# Substitutions in a minibinder against a SURP motif domain

A phenylalanine on a helical face, flanked by a lysine and an arginine, was the most distinctive residue of the site on the target, a SURP motif domain-containing protein from Bilateria. Every structure and binding outcome described here came from computation, not experiment.

Target sequence: MPSIDVIQTPIEDGKLTTEEVPTTKPSIGIIYPPPEVRNIVDKTASFVARNGPEFENRIRQNEVNNPKFNFLQPTDAYHGYYQHKVEEFKQGRGTL

Starting design: MSAEGRRILEEALREFRRRMRNGESRASLYSVKDRALFRAIDMDDAEFAKRVLEEFGEEIKRAQ

Backbone model:
């Protein structure tokens, strides 16, 4: 049950966020995929973080019927984990 | 694009066309693309990944 709602961006920098996070969360927590699935998710997340969201969009569109890439769809149980890994890799904190 | 990526891409396209000539299923054809794409991601070779998406996109359109 995703909410695509209007989210005012946080104004403050640093560790403290004074603005509301997205008003509706797709899930309470991140669901960790099993190791086999995690491998492709992590590598894809690293690739997207390094090469830009346009690759994410192209892979999502081209692989829409491929179950191995279901995590790119917002409705997939592992989508939250994938997004978290992309952010980690963008910040230089991810490991493969 | 790395030399390894170019070699893998060329081999994948040859195999795709071979399977198409042999009348193999759509699943069999797409498995060739999937393997090439996974390899490009695994190698972190963005140009290779771009070529996989573009070249196989064109081949699939021609097969329709």
């Amino acid at each position: 049950m995703p909410s695509i709602d209007v989210i005012q961006t946080p104004i403050e920098d640093g560790k403290l966020t004074t603005e509301e996070v997205p008003t509706t969360k797709p899930s309470i927590g991140i669901i960790y995929p099993p190791p086999e699935v995690r491998n492709i998710v992590d590598k894809t997340a690293s690739f997207v973080a390094r090469n830009g969201p346009e690759f994410e969009n192209r892979i999502r569109q081209n692989e829409v019927n491929n179950p191995k890439f279901n995590f790119l769809q917002p409705t997939d149980a592992y989508h939250g984990y994938y997004q978290h890994k992309v952010e980690e890799f963008k910040q230089g904190r991810g490991t493969l | 694009m790395s030399a390894e990526g170019r070699r893998i891409l060329e081999e994948a396209l040859r195999e795709f066309r071979r399977r198409m000539r042999n009348g193999e299923s759509r699943a069999s054809l797409y498995s060739v693309k999937d393997r090439a794409l996974f390899r490009a991601i695994d190698m972190d070779d963005a140009e290779f990944a771009k070529r996989v998406l573009e070249e196989f996109g064109e081949e699939i359109k021609r097969a329709q």

The 64-residue minibinder met the target through its second and third helices and the loop between them. Each candidate was made from, and compared with, the current lead, initially the starting design. Residues below belong to the binder unless assigned to the target.

## Leu45, Ile46 and Asp54

In the variant combining aspartate 45 to leucine, alanine 46 to isoleucine and glutamate 54 to aspartate, predicted recognition of the target was poorer. Ile46, in the third helix, kept alanine's packing on target Phe47 and Phe55 and added target Asn51. Loop residue 45 still only grazed target Phe47, and Asp54 retained the salt bridge to target Arg58. These contacts did not explain the decline.

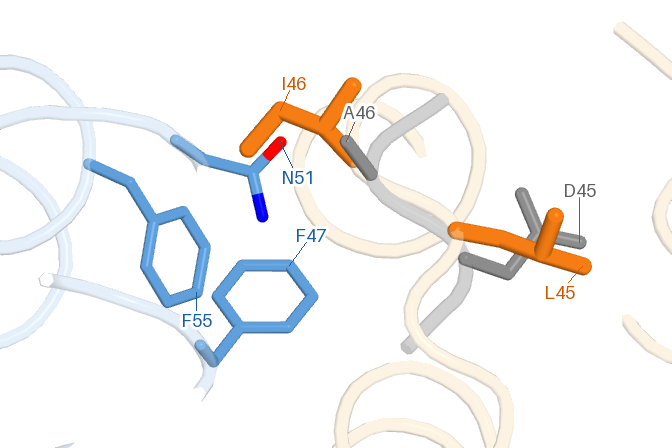
Alanine 46 to isoleucine and aspartate 45 to leucine near target Phe47, Asn51 and Phe55, with old side chains gray, new ones orange and target residues blue. Throughout, dashed lines are the polar contacts of just the one model drawn; the text goes by what most predictions agree on, which may be fewer bonds.

## Arg33

When lysine 33 to arginine was introduced alone, the binder was predicted to bind far worse. This second-helix position kept its salt bridge to target Glu63 and now also packed against it, leaving no evident cause for so large a loss.

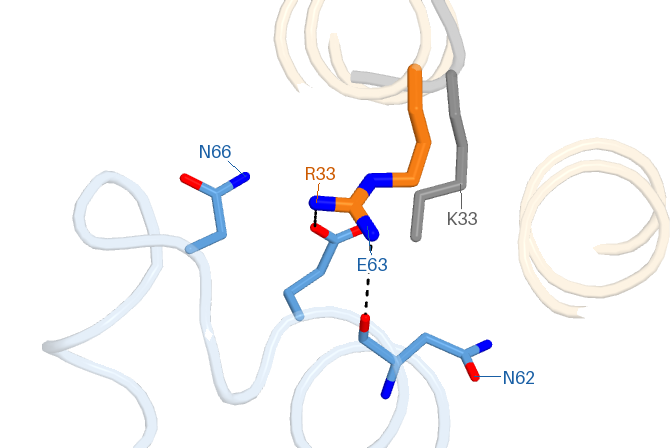
Lysine 33 to arginine beside target Asn62, Glu63 and Asn66.

## Arg33, Gly46 and Arg50

With lysine 33 to arginine, alanine 46 to glycine and lysine 50 to arginine in place, modelled binding was much weaker than for the current lead. The arginines preserved the lysines' contacts with target Glu63 and Phe55, respectively. Gly46, lacking a methyl group, lost the packing on target Phe47 and Phe55, although Arg33 had already been costly alone.

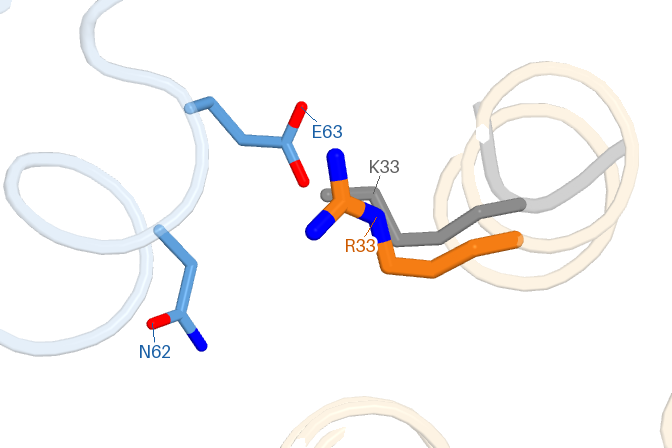
Lysine 33 to arginine beside target Asn62 and Glu63.

## Val41, Ser46 and Glu50

In the variant with isoleucine 41 to valine, alanine 46 to serine and lysine 50 to glutamate, computed recognition was far poorer. Ile41, in the second helix, had rested against target Lys43, Phe47 and Phe69, whereas the shorter valine scarcely reached the surface. Ser46 kept target Phe47 but lost target Phe55. Reduced nonpolar packing probably outweighed a new salt bridge from Glu50 to target Arg58.

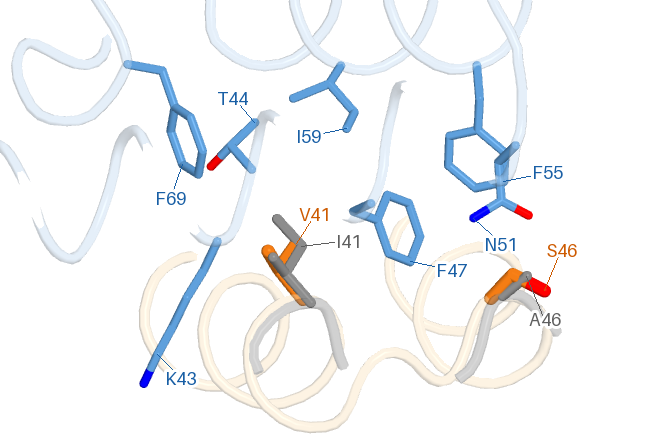
Isoleucine 41 to valine and alanine 46 to serine among target Lys43, Phe47, Phe55 and Phe69.

## Arg33, Ser34 and Glu45

When lysine 33 to arginine, aspartate 34 to serine and aspartate 45 to glutamate were combined, the binder was predicted to bind better. Asp34, in the second helix, had placed a negative charge near target Glu63. Serine hydrogen-bonded to that residue instead and kept the bond to target Asn66. Arg33 exchanged the salt bridge to target Glu63 for packing and hydrogen bonds with target Asn62, while Glu45 remained peripheral.

Since Arg33 alone had been unfavorable, relief of charge repulsion was a plausible explanation, though it was not isolated. This candidate became the current lead.

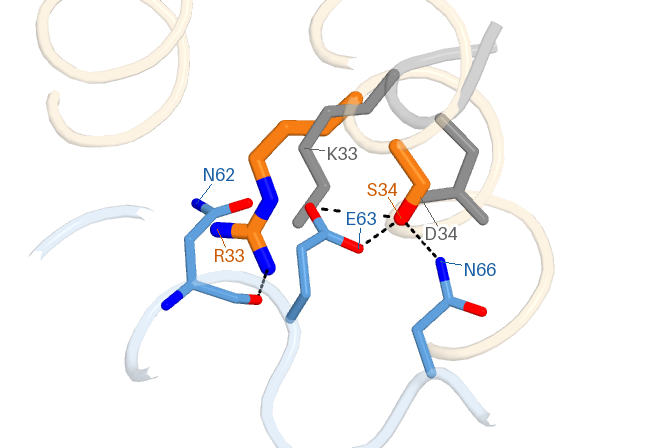
Lysine 33 to arginine and aspartate 34 to serine facing target Asn62, Glu63 and Asn66.

## Thr34, Thr41 and Lys45

With serine 34 to threonine, isoleucine 41 to threonine and glutamate 45 to lysine in place, predicted binding was far weaker, and the binder could not be placed reliably. Ile41 had contacted target Lys43, Phe47, Ile59 and Phe69, a largely nonpolar patch that a smaller, polar threonine might have suited poorly.

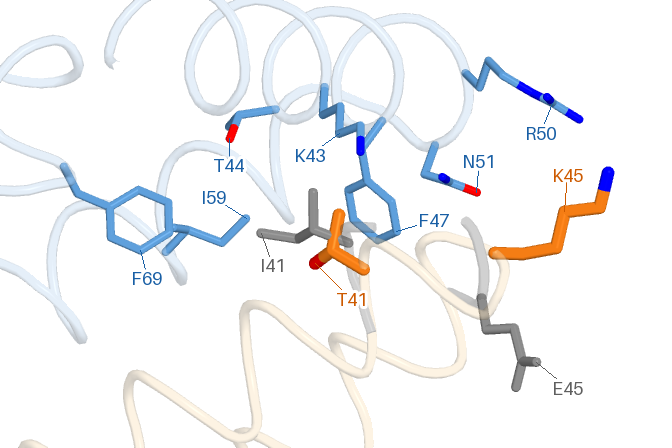
Isoleucine 41 to threonine and glutamate 45 to lysine, overlaid on the earlier pose near target Phe47, Arg50 and Phe69.

## Ile38, Glu42 and Val46

In the variant with phenylalanine 38 to isoleucine, aspartate 42 to glutamate and alanine 46 to valine, modelled recognition was poorer. In the second helix, Ile38 retained target Ile40 and added target Phe69, but Glu42 lost aspartate's packing and salt bridge with target Lys43. Val46 traded target Phe55 for target Phe47. The lost bridge may have contributed, and it showed that conserving a charge need not conserve its pairing.

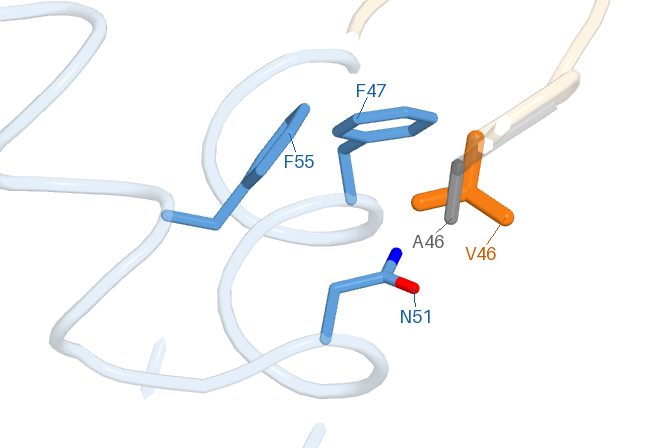
Alanine 46 to valine near target Phe47, Asn51 and Phe55.

## Lys34, Val41 and Glu44

When serine 34 to lysine, isoleucine 41 to valine and aspartate 44 to glutamate were introduced, the binder was expected to bind far worse. No dependable bound arrangement emerged. The substitutions put at risk Ser34's hydrogen bonds, Ile41's packing and the salt bridge from loop residue Asp44 to target Arg50, and their effects could not be separated.

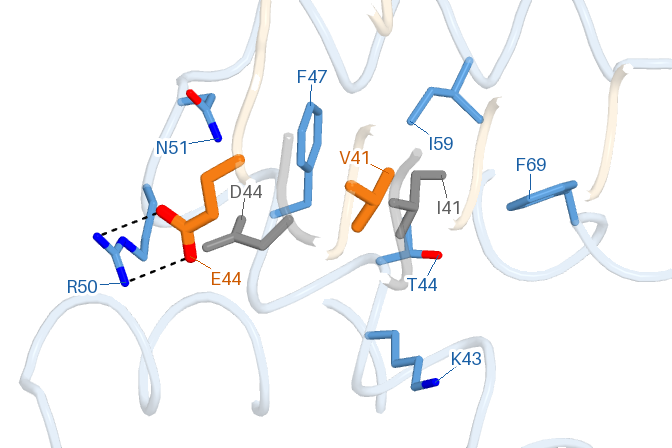
Isoleucine 41 to valine and aspartate 44 to glutamate near target Lys43, Phe47 and Arg50.

## Gln41, Thr42 and Glu44

With isoleucine 41 to glutamine, aspartate 42 to threonine and aspartate 44 to glutamate in place, computed binding was much weaker than for the current lead. The complex was too uncertain to assign contacts. A polar amide facing the target's phenylalanines and removal of the charge paired with target Lys43 were both possible causes.

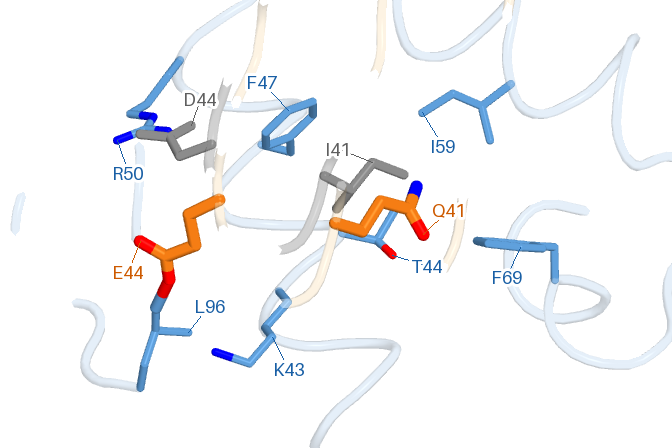
Isoleucine 41 to glutamine and aspartate 44 to glutamate near target Phe47, Arg50 and Phe69.

## Leu38, Trp44 and Asp53

In the variant with phenylalanine 38 to leucine, aspartate 44 to tryptophan and leucine 53 to aspartate, predicted recognition was far poorer, with no trustworthy binding geometry. Tryptophan could not replace aspartate's salt bridge to target Arg50. In the third helix, a short, charged aspartate probably stood in poorly for Leu53, which had lain against target Arg58 and Asn62.

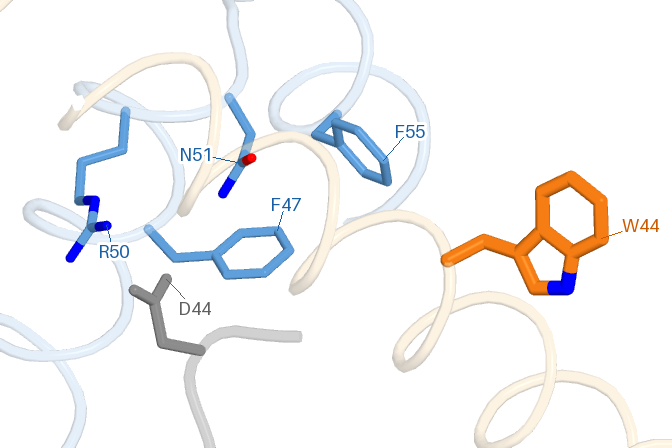
Aspartate 44 to tryptophan, overlaid on the earlier pose near target Phe47, Arg50 and Asn51.

## Thr34, Met37 and Asp45

When serine 34 to threonine, leucine 37 to methionine and glutamate 45 to aspartate were combined, the binder was predicted to bind worse. Thr34 preserved serine's hydrogen bonds, and Asp45 stayed marginal. In the second helix, Met37 kept leucine's contact with target Ile59 but lost target Glu63, while Arg33 lost a hydrogen bond to target Asn62. Either loss could have mattered.

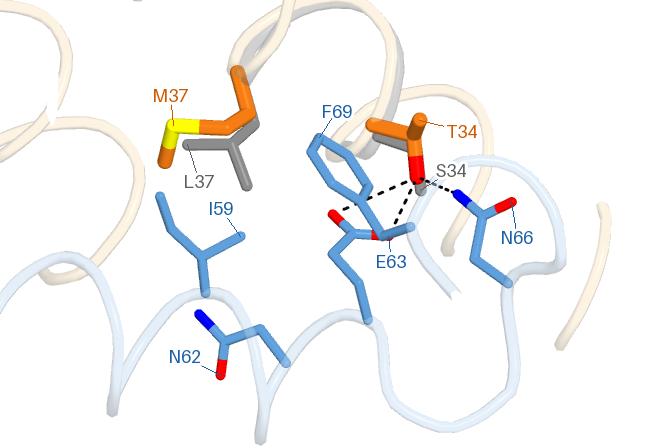
Serine 34 to threonine and leucine 37 to methionine facing target Ile59, Glu63 and Asn66.

## Phe41, Tyr42 and Asn53

With isoleucine 41 to phenylalanine, aspartate 42 to tyrosine and leucine 53 to asparagine in place, modelled binding was far weaker, and the binder's position was unresolved. Phe41 remained hydrophobic but may have been too bulky. Tyr42 also removed the acidic partner of target Lys43, and Asn53 made a packing position polar.

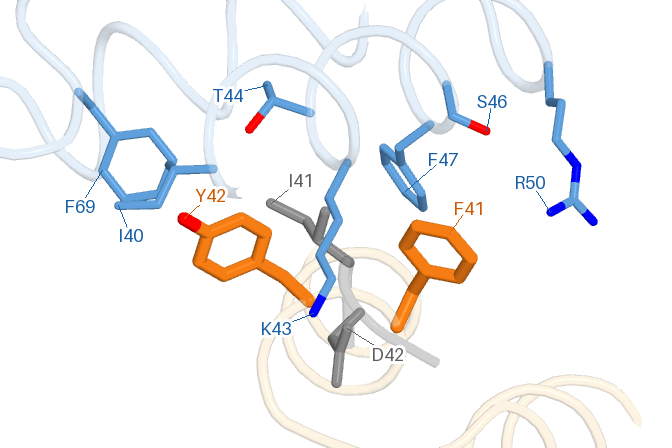
Isoleucine 41 to phenylalanine and aspartate 42 to tyrosine near target Lys43, Phe47 and Phe69.

## Gln44

In the aspartate 44 to glutamine variant, computed recognition was poorer. Aspartate had packed against target Arg50 and formed a salt bridge with it. Glutamine instead lay on target Phe47 and hydrogen-bonded to target Ser46 and the backbone of target Lys43, while Ala46 lost contact with target Asn51. This single substitution suggested that the charge pair was worth more than the neutral contacts replacing it.

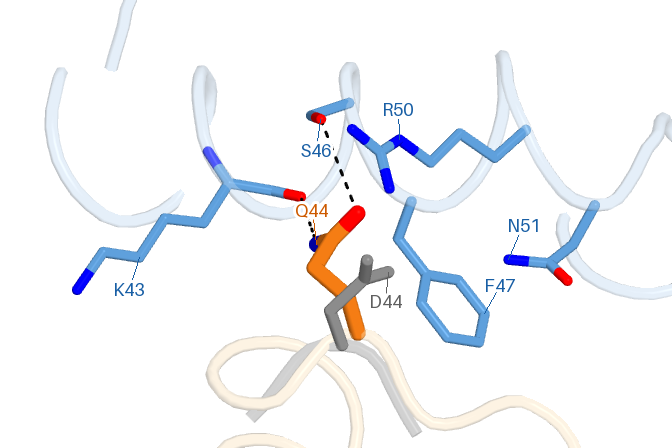
Aspartate 44 to glutamine among target Lys43, Ser46, Phe47 and Arg50.

## Gly34

When serine 34 to glycine was introduced, the binder was predicted to bind better. Glycine gave up the hydrogen bonds to target Glu63 and Asn66 and only brushed the surface. Elsewhere, Phe38 gained packing on target Lys43 and Arg33 lost a hydrogen bond to target Asn62. The contacts did not clearly account for the gain. Gly34 was carried into the current lead.

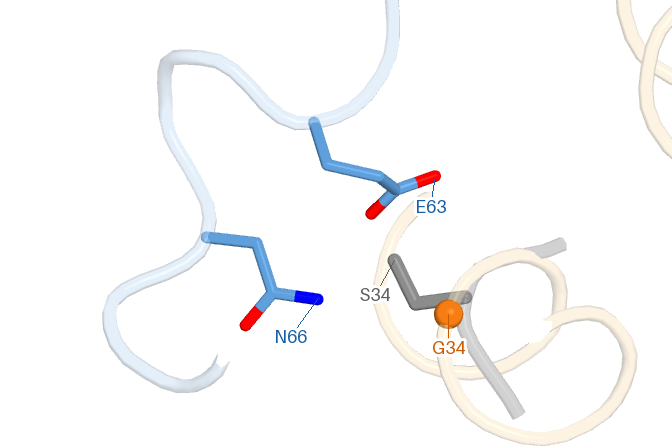
Serine 34 to glycine beside target Glu63 and Asn66.

## Leu33, Val41 and Ile46

With arginine 33 to leucine, isoleucine 41 to valine and alanine 46 to isoleucine in place, expected binding was much weaker than for the current lead. No reliable complex was obtained. Leucine could supply neither arginine's hydrogen bond to the backbone of target Asn62 nor its salt bridge to target Glu63, and valine may again have fallen short of the nonpolar patch.

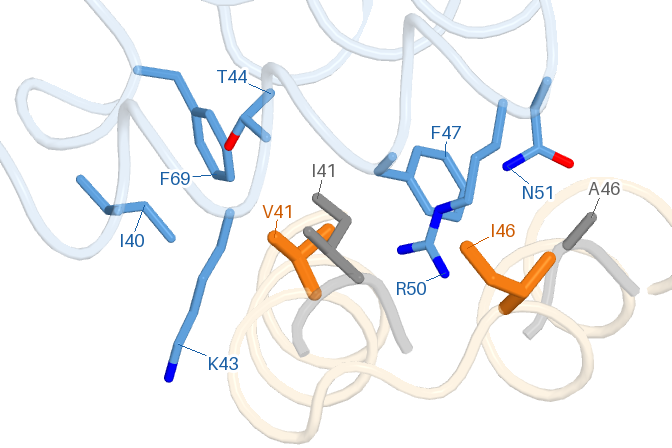
Isoleucine 41 to valine and alanine 46 to isoleucine near target Phe47, Asn51 and Phe69.

## Tyr38, Arg50 and Phe53

In the variant with phenylalanine 38 to tyrosine, lysine 50 to arginine and leucine 53 to phenylalanine, predicted recognition was better. Tyr38 kept target Ile40, lost target Lys43 and gained a hydrogen bond to target Asn39. Phe53 retained leucine's contacts with target Arg58 and Asn62 and extended to target Phe55 and Ile59. The binder's Arg50 only skimmed target Phe55, where lysine had packed.

The larger ring plausibly covered more nonpolar surface, and the new hydroxyl may also have helped, but neither was tested alone. All three substitutions entered the current lead.

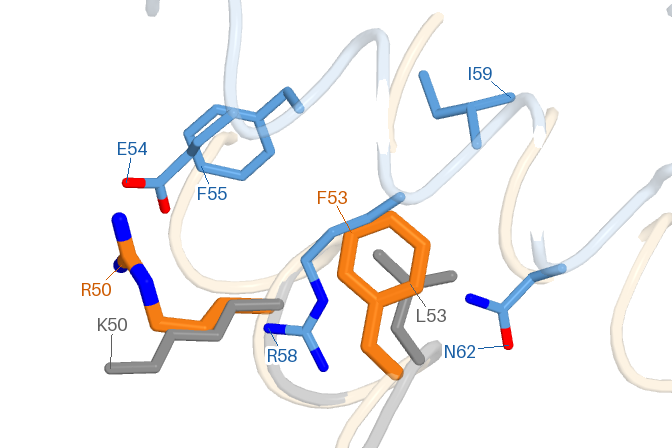
Leucine 53 to phenylalanine and lysine 50 to arginine near target Phe55, Arg58, Ile59 and Asn62.

## Phe45, Ser50 and Gln53

When glutamate 45 to phenylalanine, arginine 50 to serine and phenylalanine 53 to glutamine were combined, the binder was predicted to bind far worse, and its placement became uncertain. Because Glu45 and Arg50 had made only glancing contacts, removal of the ring from target Phe55 and Ile59 seemed the likeliest cause, though it was not isolated.

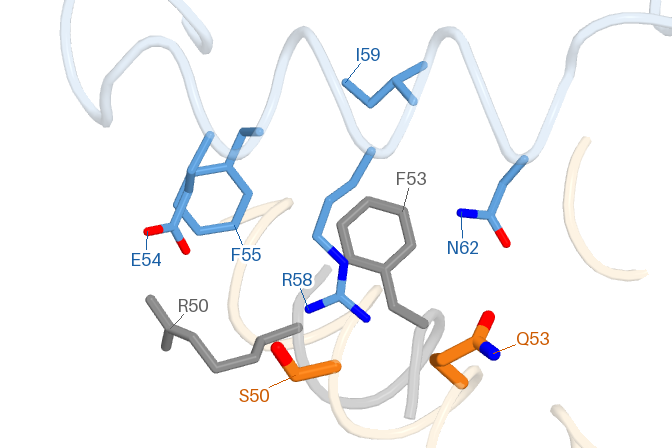
Phenylalanine 53 to glutamine and arginine 50 to serine, overlaid on the earlier pose near target Phe55, Arg58 and Ile59.

## Ala11, Ser34 and Gly46

With glutamate 11 to alanine, glycine 34 to serine and alanine 46 to glycine in place, modelled binding was about the same as for the current lead, which was retained. Position 11, in the first helix, made no consistent target contact in either form. Ser34 restored hydrogen bonds to target Glu63 and Asn66, while Arg33 lost its salt bridge. Gly46 replaced packing on target Asn51 and Phe55 with a backbone hydrogen bond to that asparagine. Gains and losses may have balanced.

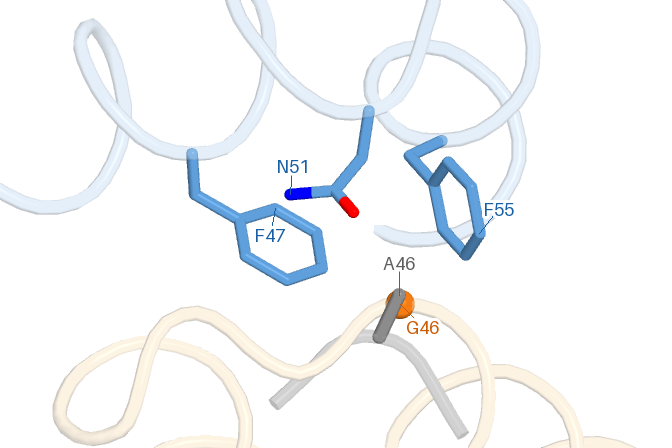
Alanine 46 to glycine near target Phe47, Asn51 and Phe55.

## Ser34

In the glycine 34 to serine variant, predicted recognition was essentially unchanged. Serine regained hydrogen bonds to target Glu63 and Asn66, but Arg33 lost its bridge to target Glu63 and Leu37 its packing on target Phe69. Glycine's earlier advantage therefore appeared to depend on the surrounding sequence. The current lead kept Gly34.

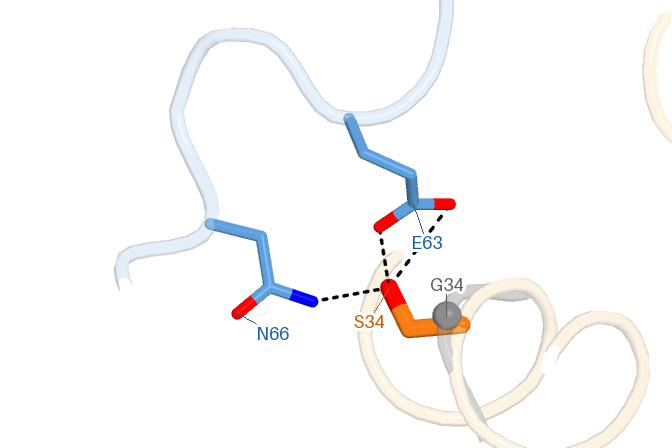
Glycine 34 to serine beside target Glu63 and Asn66.

## The final design and the target's preferences

The best design overall was the candidate that added Tyr38, Arg50 and Phe53 to the previously retained Arg33, Gly34 and Glu45. It was predicted to bind far better than the starting design, through a confidently modelled interface.

Final sequence: MSAEGRRILEEALREFRRRMRNGESRASLYSVRGRALYRAIDMDEAEFARRVFEEFGEEIKRAQ

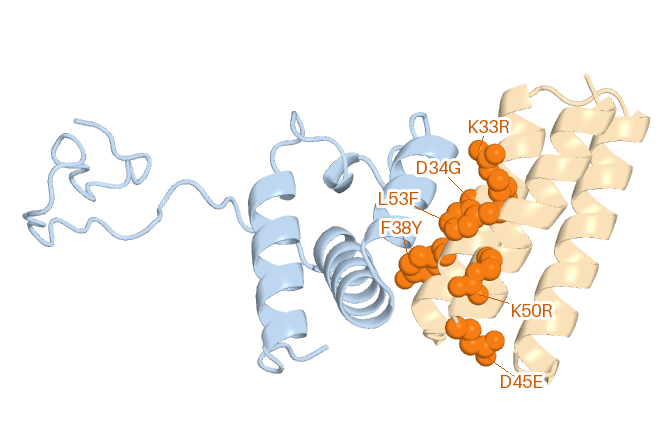
The final complex, with the target pale blue, the binder pale orange and side chains differing from the start shown as orange spheres.

The predictions favored a nonpolar center: Ile41 against target Phe47 and Phe69, Leu37 against target Ile59, aromatic Phe53 over target Phe55 and Ile59, and small Ala46 and Ala49 beside target Phe55. Around it, they favored aspartates at 42 and 44 paired with target Lys43 and Arg50, Tyr38 at target Asn39 and Ile40, and a small, uncharged glycine or serine at 34. Arg33 engaged target Asn62 and Glu63, but appeared in improved candidates only once Asp34 and Asp45 had been replaced.

The predictions argued against neutralizing Asp44 and, less directly, against an acid at 34, larger residues at 46 and polar residues at 53. Every candidate that replaced Ile41, whether with a smaller, more polar or bulkier residue, was predicted to bind far worse. Although each also carried other substitutions, that consistency favored leaving this isoleucine in place.